Student: The target is archease, from an archaeon of the TACK group: MGRRFLELEADVGFEVWAEDLNSLFEEAALSMYEIMVDVEKVERSIERHISVSAPDIEMLLHHWLSELLFITDVERIVFSDFEVKISGNDLEGRAWGEFIDVERHNPKTEIKAVTYHKLSVREEGGVWRCTVVLDI

The starting design is a 70-residue minibinder: NKLEEIEELLEELEEYIEEMIEHIEDYEEYLEDNPEASYMDIMEEVDEYRFLQKEVLKEIRDIILELAAA

Backbone model:
Amino acid sequence: MGRRFLELEADVGFEVWAEDLNSLFEEAALSMYEIMVDVEKVERSIERHISVSAPDIEMLLHHWLSELLFITDVERIVFSDFEVKISGNDLEGRAWGEFIDVERHNPKTEIKAVTYHKLSVREEGGVWRCTVVLDI
Amino acid sequence: NKLEEIEELLEELEEYIEEMIEHIEDYEEYLEDNPEASYMDIMEEVDEYRFLQKEVLKEIRDIILELAAA
């Protein structure tokens, strides 16, 4: 009898900080896309609207990032600019980008999912921080 | 025909969305009586439905692209 554990991929993540929650969520989205592409090479010709709700702020962040990733996977759009407005449990967002251009955007890492591992959002001393781990 | 294929895929998508919503609603009722229960368990099931929805949408996209290229 025996068993074997498989190590498939290393996860990747980021920590982000900002002076308010709207800016925190905007920076988190930008950090996620910087992992995937050269964000500074992505033009803002296409706009998408995102509306999500969640029972707490960590799940709201998860839903925000996951909806952006969903759009990228389905429509082949990558985003480089974001606007977030959080009100209670609700988030209304806007994202700007363009269809992926393999030559100009220089794809880096494919993200399969936003995980719940070590997902956190906290405020200390007037600074908001979050940690996000991505499945690649 | 391709239009009928898209219509069938839209019905499948709607079913996945409805099933996902039912699971969320059932779990929200469960949480009212079980405040220490983990929200993470329902989110993993939701993620599975979101994956299925995504795969259906990618299939619809591919059909549309075939029609546009013809």
């Amino acid at each position: 009898m025996g068993r074997r554990f498989l190590e498939l991929e290393a996860d990747v993540g980021f920590e982000v900080w900002a002076e308010d929650l709207n800016s925190l969520f905007e920076e988190a989205a930008l950090s996620m896309y910087e992992i995937m592409v050269d964000v500074e090479k992505v033009e803002r010709s296409i706009e998408r609207h995102i509306s999500v709700s969640a029972p707490d702020i960590e799940m709201l962040l998860h839903h925000w990032l996951s909806e952006l990733l969903f759009i990228t996977d389905v429509e082949r759009i990558v985003f480089s600019d974001f606007e977030v407005k959080i009100s209670g449990n609700d988030l209304e967002g806007r994202a700007w980008g363009e269809f992926i251009d393999v030559e100009r955007h220089n794809p880096k890492t494919e993200i399969k999912a936003v995980t719940y591992h070590k997902l956190s959002v906290r405020e200390e001393g007037g600074v908001w921080r979050c940690t996000v781990v991505l499945d690649i | 025909n391709k239009l009928e294929e898209i219509e069938e895929l839209l019905e499948e998508l709607e079913e996945y969305i409805e099933e996902m919503i039912e699971h969320i609603e059932d779990y929200e009722e469960y949480l009212e009586d079980n405040p220490e229960a983990s929200y993470m368990d329902i989110m993993e099931e939701v993620d599975e439905y979101r994956f299925l929805q995504k795969e259906v949408l990618k299939e619809i996209r591919d059909i549309i692209l075939e029609l546009a290229a013809a």

Where do they meet?

Tutor: Every structure and outcome here is computed, with nothing measured in a lab. The binder's second helix lies along a mostly helical site. At one end, binder Y39, M40, M43 and D47 cover target P55, M59, H63 and Y116. In the middle, binder R50 and K54 pair with target E67 and D73 beside F70. Farther along, binder L57, K58 and R61 meet target V74, with R61 also reaching target R76.

Student: What do R50->E and K58->E do in the binder?

Tutor: Computed binding goes down sharply. In the parent, R50 forms a salt bridge with target E67 and leans on F70, while K58 touches target V74. The new design cannot be placed reliably. Repulsion between binder E50 and target E67 is plausible, though the substitutions aren't separated.

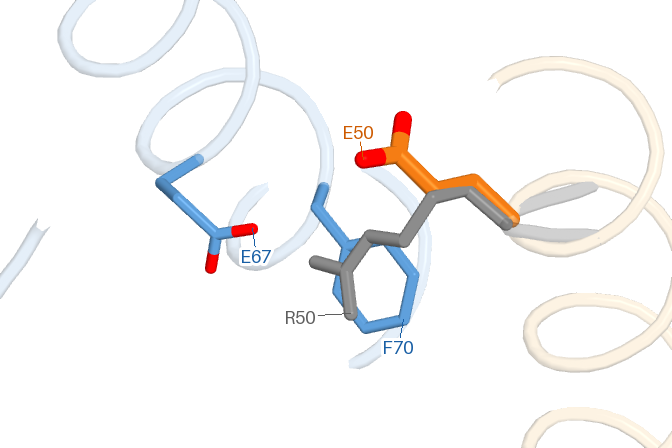
R50->E is overlaid on the parent's pose near target E67 and F70, with the old side chain gray, the new one orange and target residues blue. Throughout, dashed lines are the polar contacts of just the one model drawn; the description keeps to bonds found in a majority of the models.

Student: How about D33->N, E44->K and V56->T?

Tutor: They are predicted to be harmless, but bring no gain, so the parent stays. Binder positions 33 and 56 make no lasting target contact before or after. K44 newly touches target Y116, without evident benefit.

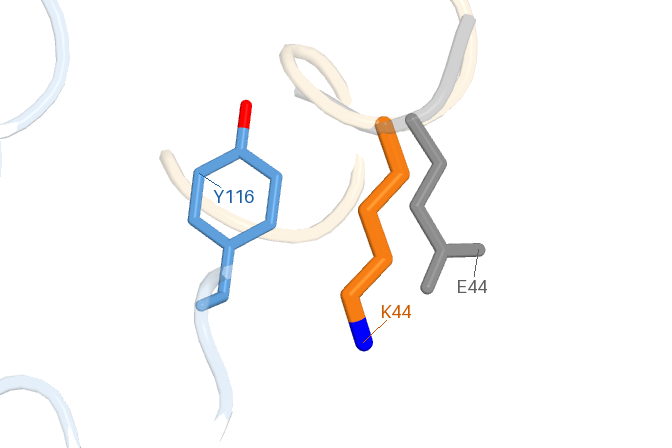
E44->K is shown with target Y116.

Student: And M40->R with K58->I?

Tutor: The calculation favors this design, which becomes the parent. M40 lies against target M59 and Y116, whereas R40 keeps M59 and forms a salt bridge with target E58. Binder I58 touches target V74 as the lysine does, but is a more hydrophobic partner. Either substitution could account for the gain.

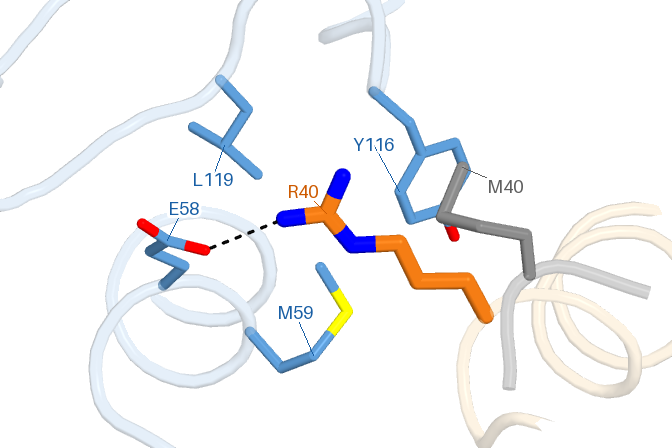
M40->R is shown with target E58, M59, Y116 and L119.

Student: What follows from D47->N and R50->M?

Tutor: They are predicted to be very harmful. The parent's D47 hydrogen-bonds to target Y116, and R50 pairs with target E67. The replacements are roughly similar in shape but uncharged, and no dependable pose emerges, suggesting that one or both charges matter.

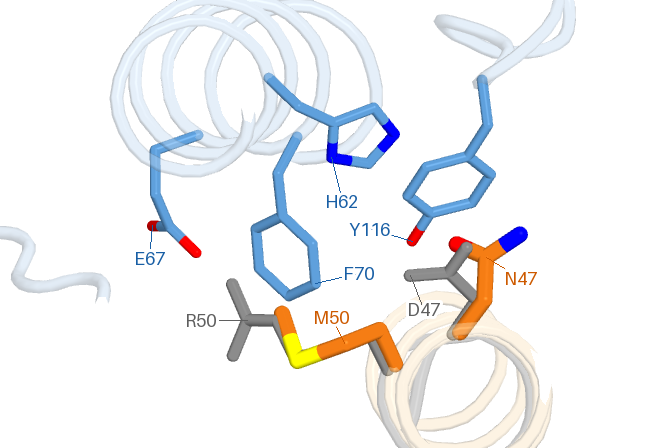
D47->N and R50->M are overlaid on the parent's pose near target H62, E67, F70 and Y116.

Student: What about M43->F and K54->V?

Tutor: The calculation strongly disfavors them. M43 fits against target H63 and Y116, while K54 rests on target F70 and pairs with D73. Phenylalanine may be too rigid, and valine cannot form a salt bridge, but the design's placement is too uncertain to tell which matters.

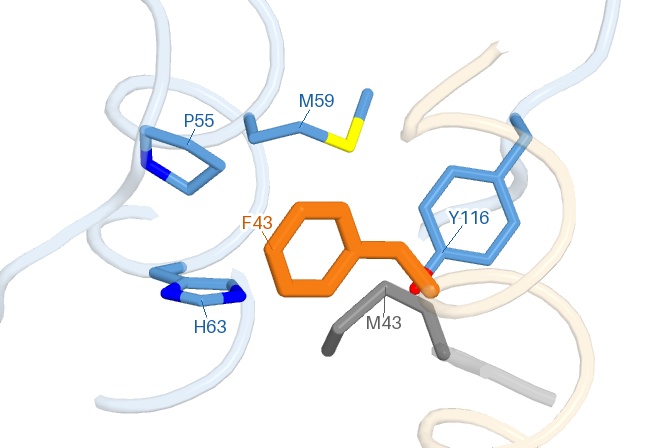
M43->F is shown with target P55, M59, H63 and Y116.

Student: And E14->A, H23->V and L65->E?

Tutor: Computed binding goes up, and all three are carried forward. L65 has no regular target contact, but E65 forms a salt bridge with target R76, as binder D62 now does too. This charge pairing is the likeliest explanation, although positions 14 and 23, off the interface in the binder's first helix, could act indirectly.

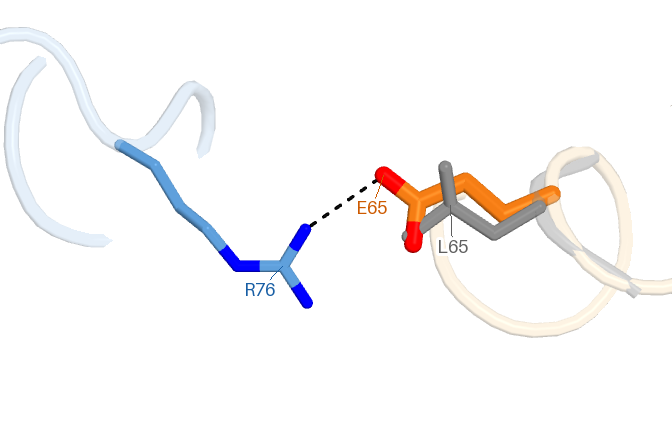
L65->E is shown with target R76.

Student: How do L57->Q and I58->L fare?

Tutor: Computed binding drops steeply. The parent's L57 covers target F70 and V74, and I58 also meets V74. Q57 only grazes its partners, as L58 does target D73 and V74. Contacts shift at the helix's other end too. Polar glutamine probably suits this hydrophobic patch poorly, though L58 may share the blame.

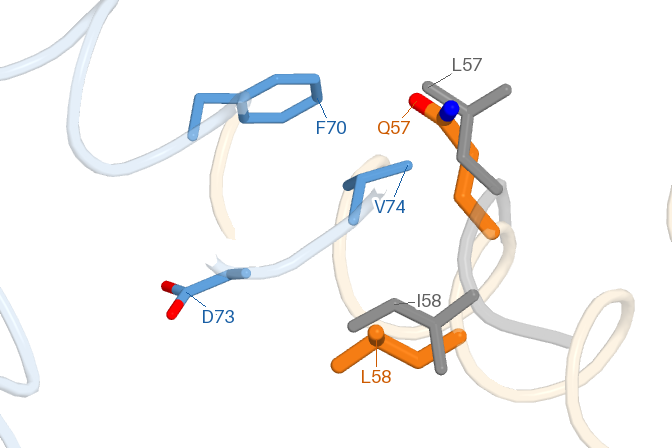
L57->Q and I58->L are shown with target F70, D73 and V74.

Student: What happens with R50->L and R61->V?

Tutor: The pair is heavily disfavored by the calculation, with no trustworthy pose. The parent's R61 hydrogen-bonds to the backbone of target D73 and V74, and lies against R76 despite their like charges. Valine's side chain cannot make those bonds, nor can leucine replace R50's salt bridge to target E67.

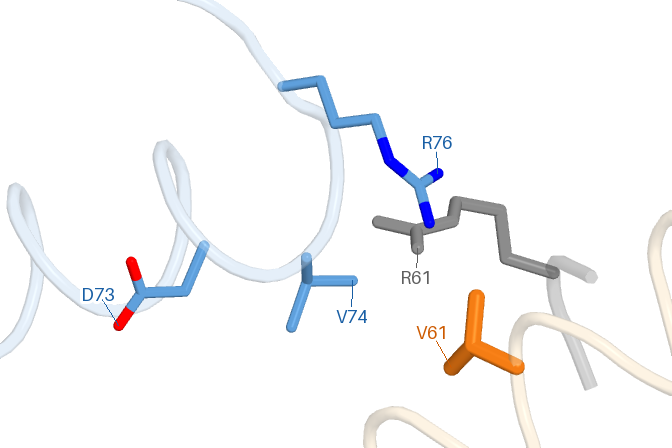
R61->V is shown with target D73, V74 and R76.

Student: And R40->M with I64->V?

Tutor: Computed binding is essentially unchanged, and the parent is kept. In it, R40 pairs with target D56 and E58. M40 gives up those bridges, keeps target M59 and regains Y116, perhaps an even trade. Binder position 64 stays off the interface.

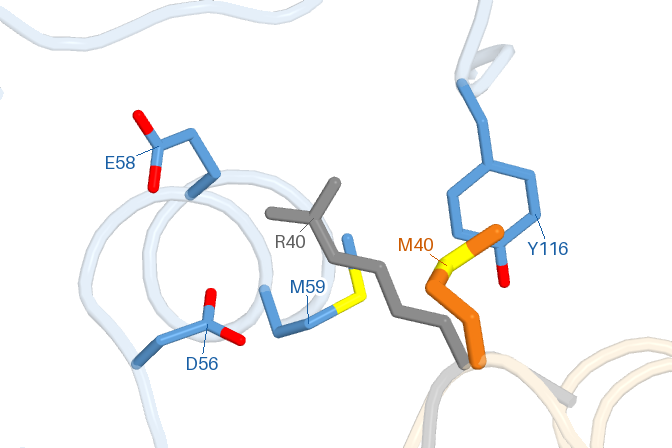
R40->M is shown with target D56, E58, M59 and Y116.

Student: What about M43->I and D47->F?

Tutor: They are predicted to do great harm. Both parent residues touch target Y116. I43 instead meets target M59 and H63, and F47 meets H62, H63 and S66. Although binder E44 now reaches Y116, the new contacts apparently cannot replace the old ones, including D47's hydrogen bond.

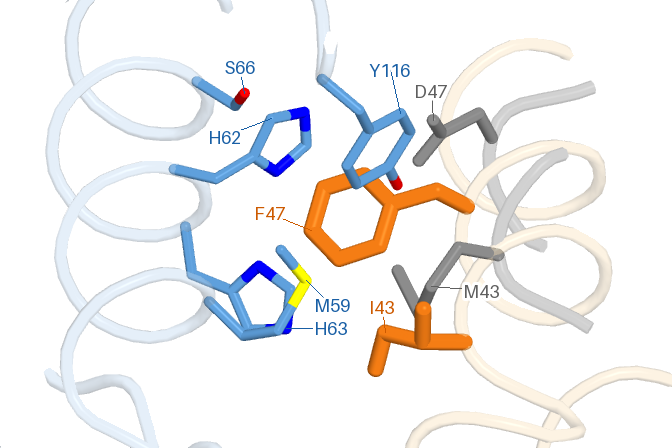
M43->I and D47->F are shown with target M59, H62, H63, S66 and Y116.

Student: And Y39->W with D47->V?

Tutor: Computed binding falls a long way. W39 touches target P55 just as the tyrosine does, but V47 loses target Y116 and merely brushes H62. That points toward the missing hydrogen bond, without clearing the tryptophan.

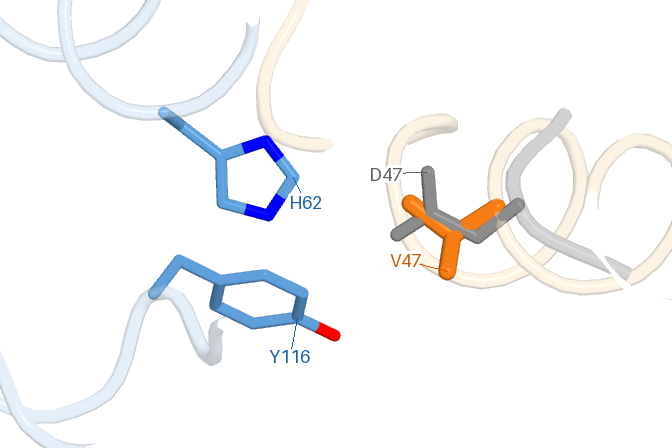
D47->V is shown with target H62 and Y116.

Student: What do R40->K, M43->I and L57->Y do?

Tutor: This design is strongly disfavored by the calculation. K40 keeps the charge but loses the bridges to target D56 and E58, and hardly reaches M59. I43 touches target M59 and Y116, and Y57 retains F70 and V74. Poorer fit is possible, but the contacts don't explain so large a drop.

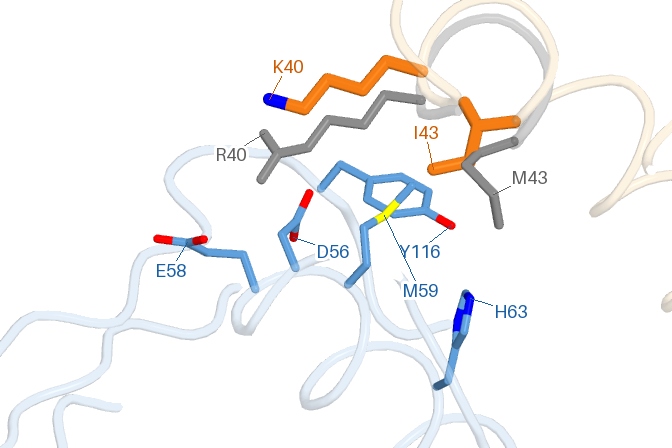
M43->I and R40->K are shown with target D56, E58, M59, H63 and Y116.

Student: How about M43->Y, R50->F and K54->H?

Tutor: They are predicted to be severely harmful, leaving no credible placement. Rings replace three flexible side chains: M43 beside target Y116, and R50 and K54 over target F70. Losing the salt bridges to target E67 and D73 is a likely cause.

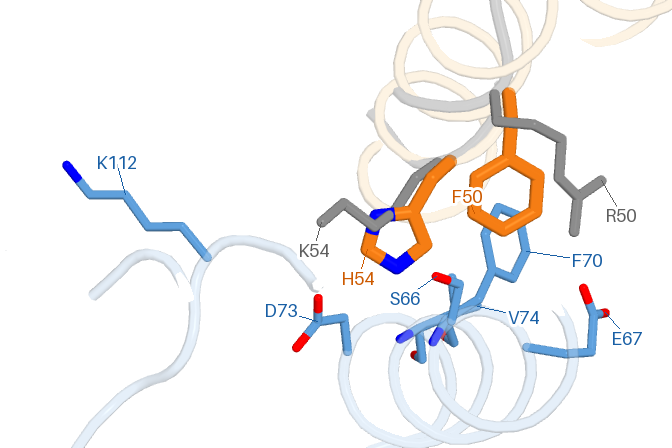
K54->H and R50->F are overlaid on the parent's pose near target S66, E67, F70, D73, V74 and K112.

Student: And I58->F with R61->W?

Tutor: Computed binding goes far down. F58 touches target D73 rather than V74. W61 keeps target R76 and the backbone hydrogen bond to V74, but loses the one to D73. Binder L57 also leaves target F70, and M43 and D47 no longer nestle against target Y116, so the bulky rings may displace the helix.

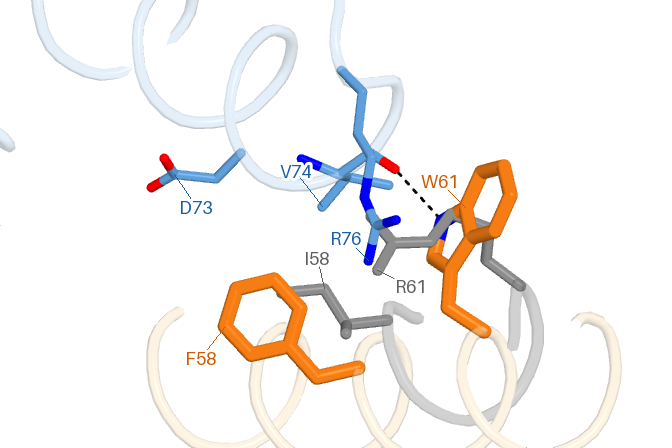
R61->W and I58->F are shown with target D73, V74 and R76.

Student: What comes of R40->Y, M43->V and D47->P?

Tutor: The calculation disfavors them by a wide margin. Y40 keeps target M59 without the salt bridges, and V43 still meets target Y116. P47 scarcely reaches Y116 and loses the hydrogen bond. Proline may also distort the helix.

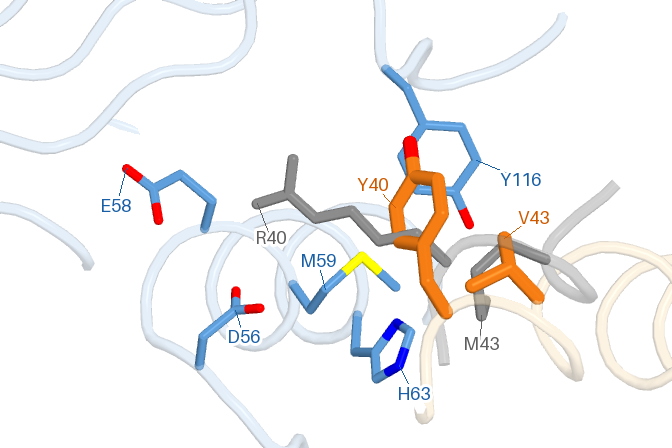
R40->Y and M43->V are shown with target D56, E58, M59, H63 and Y116.

Student: And R40->E with K54->R?

Tutor: They are predicted to be harmful, though less drastically. R54 preserves lysine's contacts with target F70 and D73, including the salt bridge. E40 leaves target D56, E58 and M59 for Y116. An acid near those target acids seems the likelier problem.

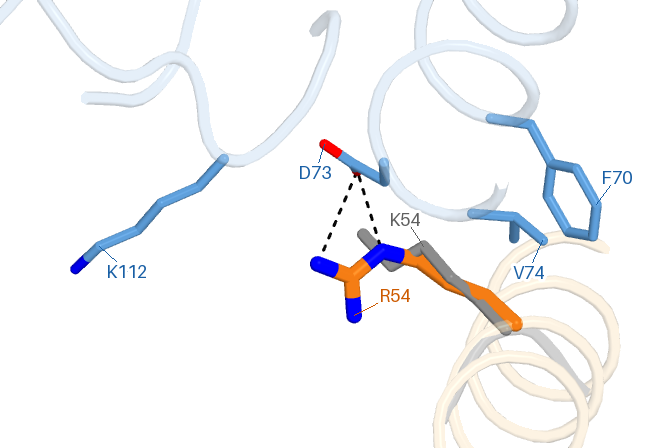
K54->R is shown with target F70, D73, V74 and K112.

Student: What about I42->M and I64->V?

Tutor: They are predicted to be helpful, and both are kept. Neither position holds a target contact before or after. Elsewhere, binder Y39 gains target M59 and a hydrogen bond to H63, while M43 leaves target Y116. Similar shifts occur in disfavored designs, so the contacts leave this gain unexplained.

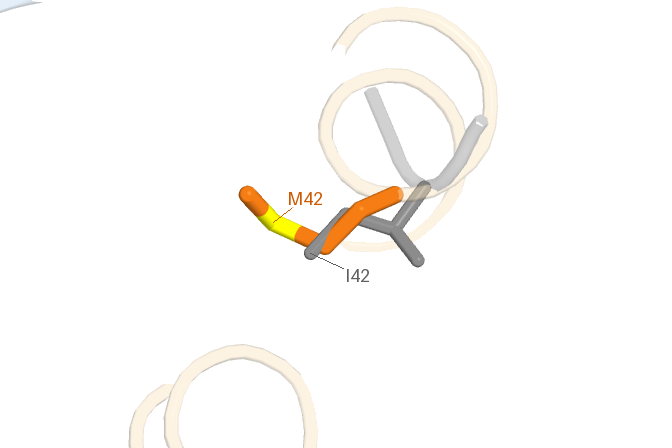
I42->M is shown, with no target residue near enough to draw.

Student: Which design is best overall?

Tutor: That last one, with computed binding far above the start. It carries E14->A, H23->V, M40->R, I42->M, K58->I, I64->V and L65->E: NKLEEIEELLEELAEYIEEMIEVIEDYEEYLEDNPEASYRDMMEEVDEYRFLQKEVLIEIRDIVEELAAA

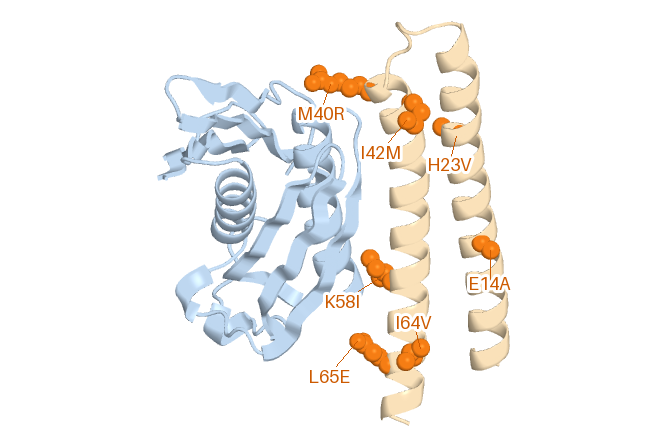
The final complex has the target in pale blue and the binder in pale orange, with side chains that differ from the start as orange spheres.

Student: So what does this target want from a binder?

Tutor: The predictions favor a helix with long, positive side chains at 50 and 54, lying over target F70 and pairing with E67 and D73. They favor binder D47 hydrogen-bonding to target Y116, aliphatic L57 and I58 around target V74, R61 bonding to the target backbone, and acids at 62 and 65 beside target R76. Binder Y39 and M43 cover target H63. Position 40 seems to accept arginine or methionine, and since the final R40 rests on target Y116, its salt bridges appear optional.

Because the substitutions come in groups, individual roles remain inferences. Still, the predictions argue against removing the charges at binder 47, 50 and 54, placing an acid at 40, putting polar or bulky groups at 57 and 58, or replacing M43 or R61 with rings or branched side chains.